The target is an N6-adenine methyltransferase-domain-containing protein from Agaricales, possibly a single domain of it.

Target sequence: MRLARALHALCAPTTSIAFVCCPTAFVAFQHTRPLRNARLLELDGRFAVLAPRAYVPYDMEDPTVLPAYMSANVDIAVVDPPFLNERTNRNIVATLRQIMRPAGKLVVITSTSVSDVLERLYDAAPLGPLRRTKVDVLHGRLQNDFACWGSWDGADEFGVEKGDTAEDADN

Starting nanobody, numbered sequentially along the chain: QVQLQESGGGLVQAGGSLRLSCAASGSLSSDYKMGWYRQAPGKQREFVAISEGSYRRSAGSVKGRFTISRDNAKNTVYLQMNSLEPEDTAVYYCNVSQGDEDYWGQGTQVTVSA

Structure prediction before any mutation:
Amino acid sequence: MRLARALHALCAPTTSIAFVCCPTAFVAFQHTRPLRNARLLELDGRFAVLAPRAYVPYDMEDPTVLPAYMSANVDIAVVDPPFLNERTNRNIVATLRQIMRPAGKLVVITSTSVSDVLERLYDAAPLGPLRRTKVDVLHGRLQNDFACWGSWDGADEFGVEKGDTAEDADN
Amino acid sequence: QVQLQESGGGLVQAGGSLRLSCAASGSLSSDYKMGWYRQAPGKQREFVAISEGSYRRSAGSVKGRFTISRDNAKNTVYLQMNSLEPEDTAVYYCNVSQGDEDYWGQGTQVTVSA
Repeated sequence: MRLARALHALCAPTTSIAFVCCPTAFVAFQHTRPLRNARLLELDGRFAVLAPRAYVPYDMEDPTVLPAYMSANVDIAVVDPPFLNERTNRNIVATLRQIMRPAGKLVVITSTSVSDVLERLYDAAPLGPLRRTKVDVLHGRLQNDFACWGSWDGADEFGVEKGDTAEDADN
Repeated sequence: QVQLQESGGGLVQAGGSLRLSCAASGSLSSDYKMGWYRQAPGKQREFVAISEGSYRRSAGSVKGRFTISRDNAKNTVYLQMNSLEPEDTAVYYCNVSQGDEDYWGQGTQVTVSA
């Protein structure tokens, strides 16, 4: 819920946003307010029926096999890598290098256990350097907490909503 | 309504170089993109390089070896391919993308012999 509102605050009506391997985030985002140029890059073909205008068939094992109109098309990419390892992130980086515009913004949601991998692989604009955001990722109550990173200057303020500090203004 | 003319393919020995070119004509938008894609036997067509305005990007698998360049006055892109390997053997397709529309050339064969 909070992530979807934070993403929406980055968007104009013409913004191109791609959800890579993160259908739950896509669904939450579209439920908050549908965006015309939202895409879901996903292997599960059932989304061709559920979200026909947004769905882009995508297999992470073939990371550069995508429709050509997706190349250099994406203003905001949101990724939740399905596996917590370097190989998966190398494939994701190959996809992002193809689809992201030069001034694009990347949001990565993953475990802090792969922070070293993130630092090594997401090392240059528009993919990095990554910095932690203010978005709390509470999905899964494991000891290895998930976090949210962003690739742009000011991403460390991403996730702060107007009014969030009003509850902290007690006497 | 967009026509693409590709040239420059052929047979080359491993370690060699080729330069592909592709000229676009017809109903081009002011912000169209041009790029190169390739399809090896038994594989799906994959991204090689893209150019939009002054922006250039190559796939990681060809980074450092292949360079895309563009002559905007001629609506033409080039792909300089250096240090060619047998794994680069494929049909290379030129693409114009504008909006959600893709236009493709007929492809040019590049064959790299060991």

All structures here are predicted, and every verdict on binding is computed from them rather than measured.

Round 1 makes Y55H/R57N in the nanobody's CDR2, and the calculation strongly disfavors the pair. In the parent sequence, Tyr55 rests against the target's Ala72 and Pro102. Binder Arg57 lies along the target's Arg97 and hydrogen bonds to its backbone, despite their shared positive charge. Both replacements are smaller and may give up useful packing, but the variant has no reliable docking geometry in which to check that.

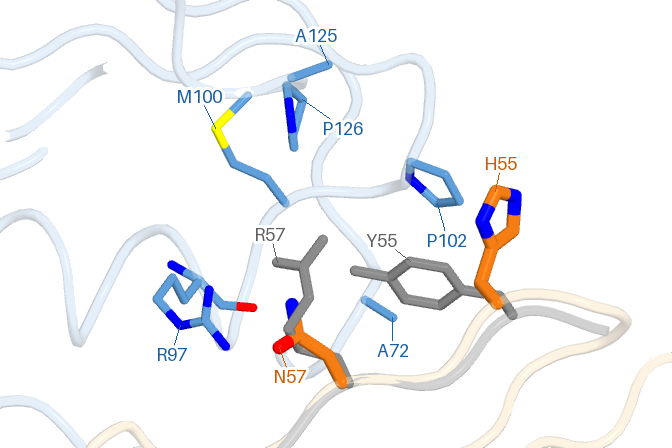
Y55H/R57N overlaid on the parent pose near target Ala72, Arg97 and Pro102, with old side chains gray, new ones orange and target residues blue. Dashes in these pictures mark polar contacts in a single prediction; a bond that most other predictions lack is treated as absent in the text.

Round 2 combines Y55L in CDR2 with S97K/G99E in CDR3. This set is heavily disfavored, and the model cannot place it with confidence. Binder Ser97 and Gly99 only graze the target's Tyr69, with the serine also near Ala68. Long, charged side chains may be hard to fit there, and leucine lacks the flat ring that Tyr55 lays on the target.

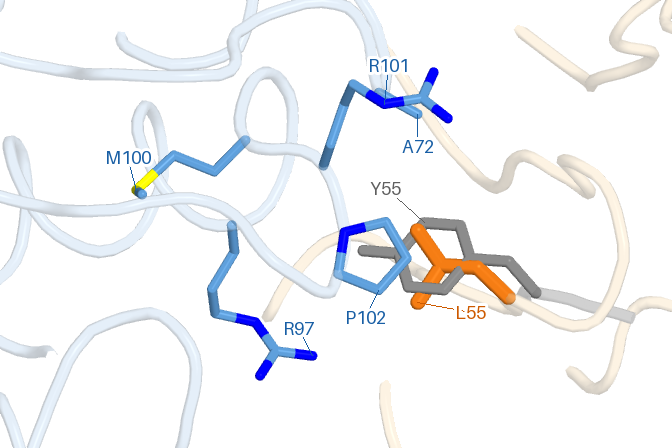
Y55L superimposed on the parent pose beside target Ala72 and Pro102.

In round 3, the CDR2 mutations R56I/R57N/A59N are disfavored by a wide margin. No dependable pose emerges. Binder Arg56 and Ala59 have no consistent target contacts to lose, so the only direct interactions at stake are those of Arg57 with the target's Arg97.

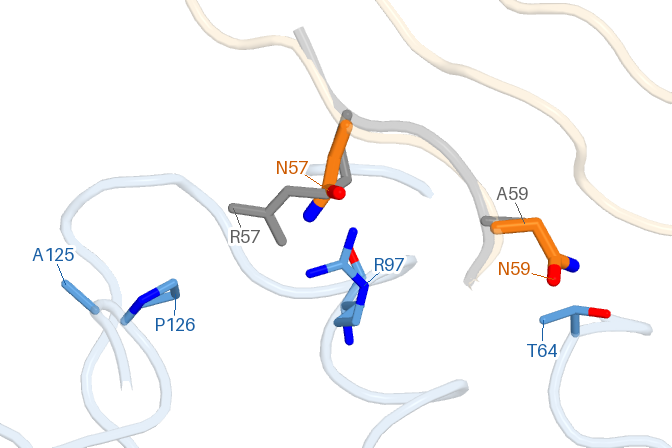
R57N/A59N laid onto the parent pose near target Thr64 and Arg97.

Round 4 tries Y55H/R57N/D100Q, which the calculation favors, and it becomes the parent sequence. Binder His55 keeps the contact with target Pro102 but loses Ala72. Asn57 preserves the hydrogen bond to the backbone of target Arg97 without putting two positive charges together. In CDR3, Gln100 trades a salt bridge with target Arg39 for packing against Tyr69, and binder Asp102 gains a hydrogen bond to the target's Ala68 backbone.

Only D100Q separates this design from round 1, so it makes the difference in this background, perhaps by helping CDR3 settle against the target's short helix at Ala68 and Tyr69.

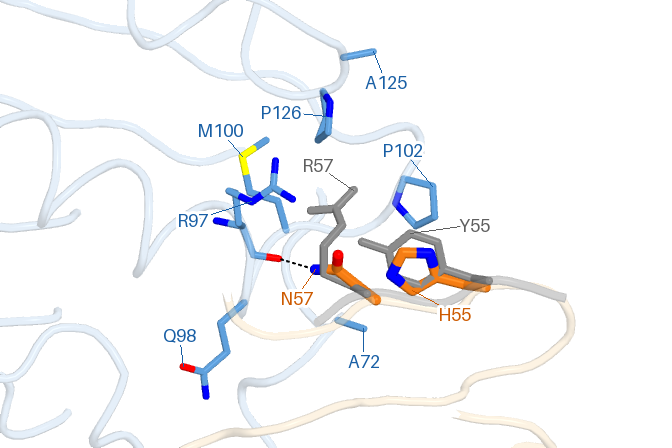
Y55H/R57N with target Ala72, Arg97 and Pro102.

Round 5 brings E52D/G99T/D102Q, and the calculation comes down hard against it, leaving the pose uncertain. In the parent, binder Glu52 forms a salt bridge with target Arg101, while Asp102 packs against target Ala68 and Tyr69 and hydrogen bonds to the backbone of both. A short carboxylate is well suited to accepting hydrogen bonds from backbone amides. Glutamine, longer and neutral, may not reproduce that fit, though the other two mutations could also contribute.

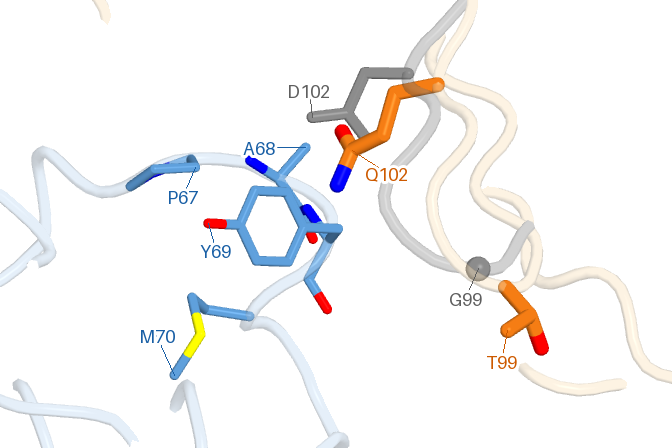
D102Q/G99T overlaid on the parent pose by target Ala68 and Tyr69.

N95S/D102Y, both in CDR3, make up round 6 and are sharply disfavored. The model finds no convincing complex. Binder Asn95 only brushes target Ala68, so the more obvious suspect is the bulky ring that replaces Asp102 and its backbone hydrogen bonds.

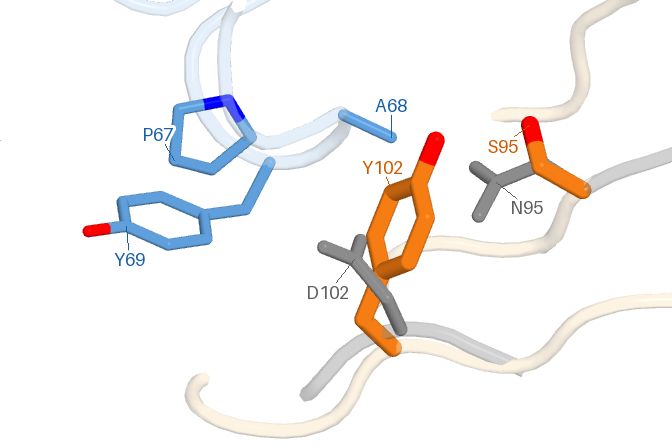
D102Y/N95S placed on the parent pose next to target Pro67, Ala68 and Tyr69.

Round 7, E52D/Q100D/D102N, is disfavored by the calculation, and the nanobody docks differently. Binder Asp52 now lies against target Pro57, Asp100 forms a salt bridge with target Arg53, and Asn102 packs on target Val49 and bonds to its backbone. Asparagine is about the size of aspartate, so the move hints that the charge at binder position 102 helps hold the original site, although three simultaneous mutations leave that unproven.

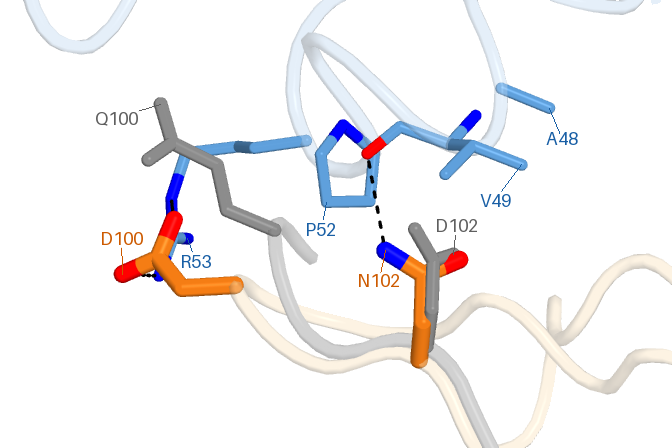
D102N/Q100D near target Val49 and Arg53, with the parent binder laid onto the new pose.

With E52R/G99A/D102Y, round 8 is strongly disfavored and yields no trustworthy pose. Arginine at binder position 52 would face the target's Arg101, turning an attraction into a likely repulsion. CDR3 also loses Asp102 again, along with the flexibility of Gly99.

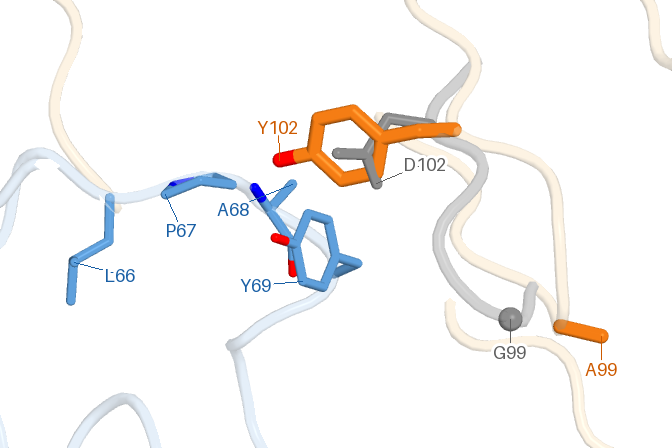
D102Y/G99A superimposed on the parent pose near target Ala68 and Tyr69.

Round 9 introduces K33Y/E52D/N57K. The calculation disfavors it heavily, and its placement is unresolved. Binder Lys33, in CDR1, hydrogen bonds to the backbone of target Tyr69 and Ser71, a job that suits a flexible amine better than a rigid ring. Lysine at binder position 57 also returns a positive charge to the neighborhood of target Arg97.

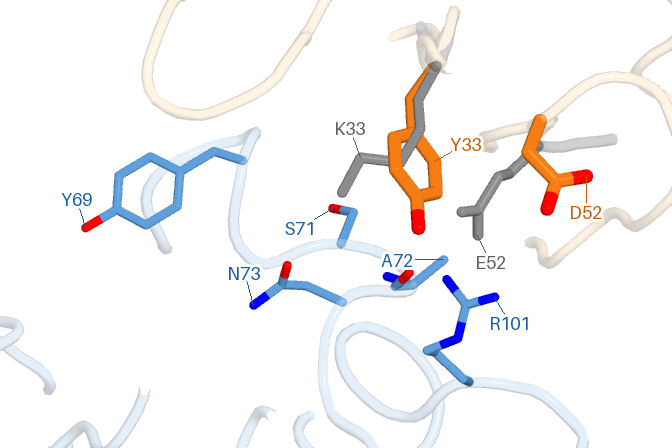
K33Y/E52D overlaid on the parent pose with target Tyr69, Ser71 and Arg101.

Round 10 changes CDR3 with S97R/Q100L/D102L, a combination disfavored by a large margin. All three parent residues pack against target Tyr69. Leucine might seem a good partner for that ring, but it cannot make the hydrogen bonds of Asp102, and arginine needs far more room than serine. With no credible pose, these remain inferences.

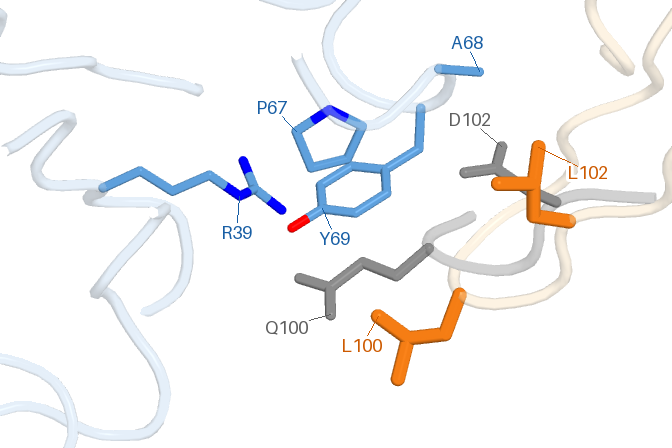
D102L/Q100L laid onto the parent pose beside target Arg39, Ala68 and Tyr69.

In round 11, N95D/S97Y is also strongly disfavored, with no settled binding mode. Binder Asp102 is untouched this time, so keeping it is not enough. A tyrosine in place of Ser97 may crowd the target's Tyr69, and Asp95 could put an unpaired charge near target Ala68.

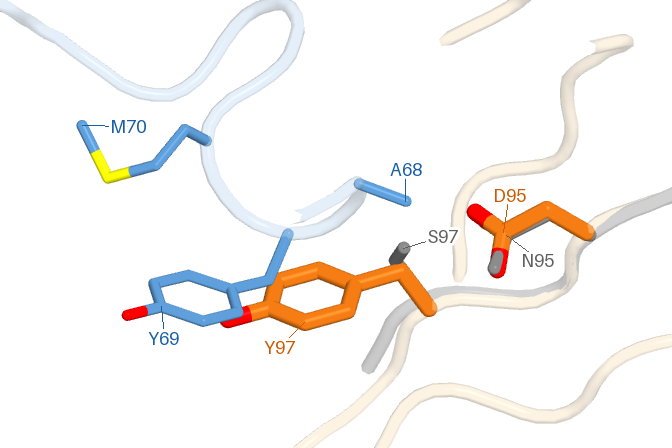
S97Y/N95D placed on the parent pose near target Ala68 and Tyr69.

Round 12 applies K33P/N95I/S97L, which the calculation disfavors just as firmly. Proline cannot supply the hydrogen bonds that binder Lys33 gives the target backbone, and the other two mutations put hydrophobic bulk beside target Ala68 and Tyr69. The pose is too uncertain to show which matters more.

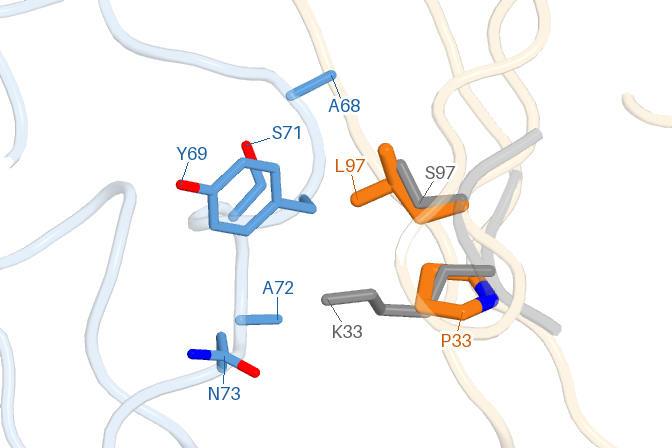
S97L/K33P overlaid on the parent pose by target Ala68, Tyr69 and Ser71.

Round 13 pairs E52A with R56I in CDR2. The calculation favors the result, and both are carried into the parent sequence. Binder Ala52 gives up the salt bridge to target Arg101 and only grazes Ala72, while Ile56, like the arginine before it, makes no lasting target contact. Elsewhere, binder Gln100 gains a hydrogen bond to target Arg39, and Asp102 loses its bond to the Ala68 backbone. These contacts do not readily explain the gain, but they suggest the salt bridge is dispensable.

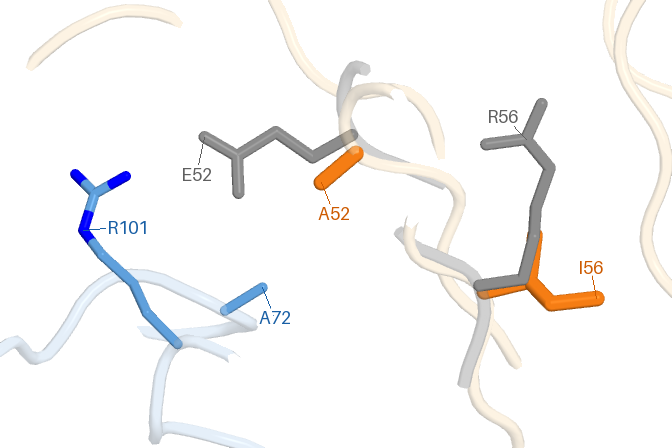
E52A/R56I with target Ala72 and Arg101.

K33L/D102W follows in round 14 and is severely disfavored, giving no reliable complex. In the parent, both binder residues hydrogen bond to the backbone of target Tyr69. Two hydrophobic replacements would probably cover those polar groups without satisfying them.

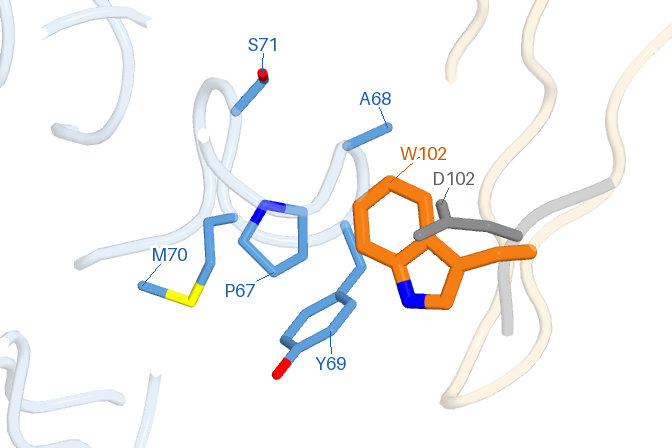
D102W superimposed on the parent pose near target Ala68, Tyr69 and Ser71.

Round 15 tests N57Y/Q100D, and the calculation strongly disfavors it. Binder Tyr57 packs against target Arg97 and Gln98 but loses the backbone hydrogen bond that asparagine made. Asp100 sits only loosely near target Arg39 and Tyr69, where glutamine had a hydrogen bond and firm packing. The added aromatic surface apparently does not make up for these losses.

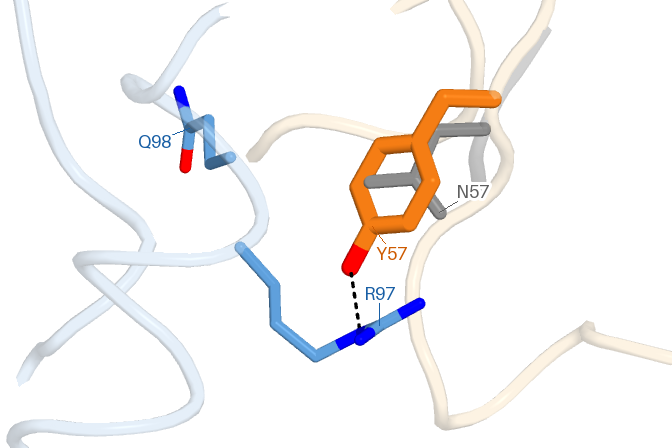
N57Y beside target Arg97 and Gln98.

Round 16 makes H55Y/A59N/Q100D, which is favored by the calculation and becomes the parent sequence. The restored binder Tyr55 again covers both Ala72 and Pro102 of the target. Asn59 adds a hydrogen bond to target Thr64, which alanine's side chain could not make, and Asp100 recovers its salt bridge with target Arg39. The three cannot be credited separately, and rounds 4 and 15 suggest that the value of Asp100 depends on its surroundings.

This sequence also differs from the one in round 3 only by E52A. In this background, removing the binder's Glu52 turns an uncertain complex into a confident one, salt bridge notwithstanding.

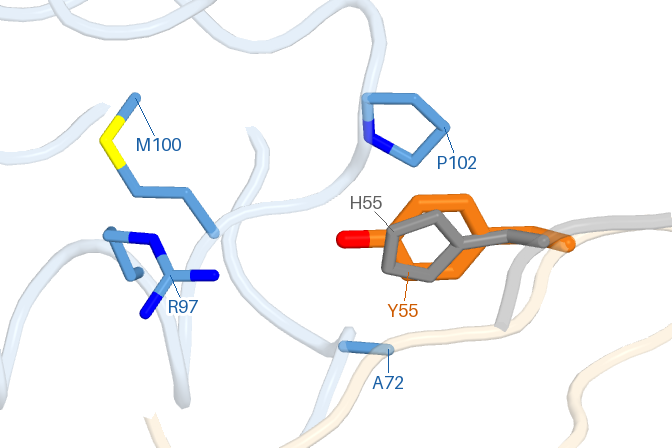
H55Y with target Ala72 and Pro102.

In round 17, Y55L/N95I/G99F is heavily disfavored. Binder Leu55 reaches target Pro102 but not Ala72, Ile95 packs on target Ala68, and Phe99 finds no steady partner. The surrounding contacts shift too. Binder Tyr37 swaps its hydrogen bond to target Ser71 for bonds to Gln98 and the Leu66 backbone, Asn57 gains one to the Gln98 backbone, and binder Trp104 comes off Ala68. The larger isoleucine may be displacing framework residues that already fit well.

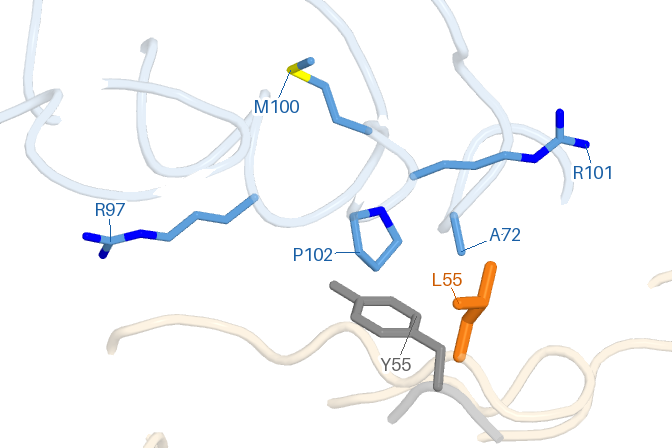
Y55L near target Ala72 and Pro102.

Round 18 makes N95D/S97N/D100N in CDR3, and the calculation disfavors it by a wide margin. Binder Asp95 stays only marginally in touch with target Ala68, Asn97 loosens the packing on Tyr69, and neutral Asn100 loses the salt bridge to Arg39. Binder Lys33 also shifts from the backbone of target Tyr69 to that of Ala72, ending up near the positive Arg101. Even modest polar swaps seem enough to unsettle this patch.

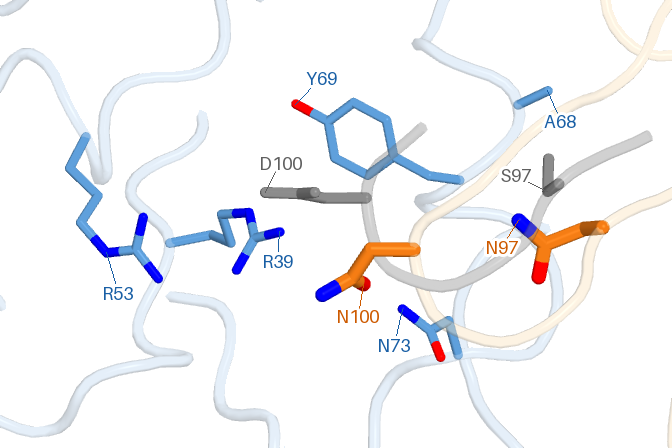
D100N/S97N with target Arg39, Ala68 and Tyr69.

The best design is the one from round 16, which the calculation favors far above the start, with a confidently predicted interface. Its net mutations are E52A/R56I/R57N/A59N, since positions 55 and 100 have returned to their original residues.

Final sequence: QVQLQESGGGLVQAGGSLRLSCAASGSLSSDYKMGWYRQAPGKQREFVAISAGSYINSNGSVKGRFTISRDNAKNTVYLQMNSLEPEDTAVYYCNVSQGDEDYWGQGTQVTVSA

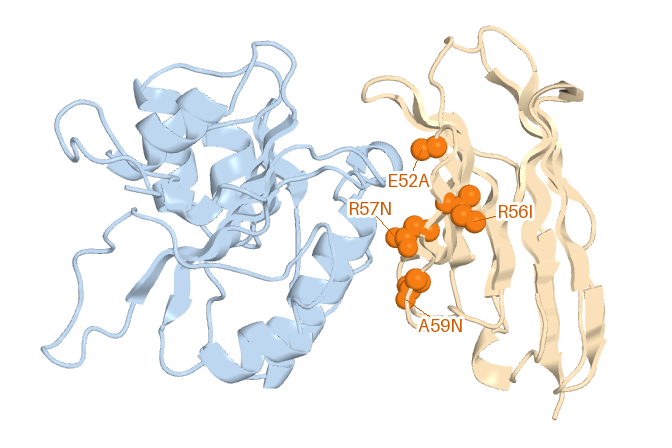
The whole final complex, with the target pale blue, the binder pale orange and side chains that differ from the start as orange spheres.

The predictions favor a binder that grips the target's stretch from Thr64 to Ala72, using its framework as well as its loops. Binder Tyr37 and Trp104 pack on target Ala68, Gln44 lies against Val65, and Glu46 and the Phe47 backbone hydrogen bond to Thr64. These framework residues were never mutated, so their role is read from the structures alone.

Around target Tyr69, the calculation prefers polar partners for the backbone, namely binder Lys33 and Asp102, along with a small Ser97, a Gly99 and the original Asn95. Every variant that alters one of these is disfavored, though always in the company of other mutations. Binder position 100 can be aspartate or glutamine, depending on context, to engage target Arg39.

In CDR2, the favored combination is a tyrosine at 55 spanning target Ala72 and Pro102, a neutral asparagine at 57 bonding to the backbone of target Arg97, and an asparagine at 59 reaching Thor64's position on the target loop. Alanine is preferred to glutamate at binder position 52 in that setting. The predictions argue against adding bulk beside target Ala68 and Tyr69, trading backbone hydrogen bonds for hydrophobic surface, and assuming that every salt bridge is worth keeping.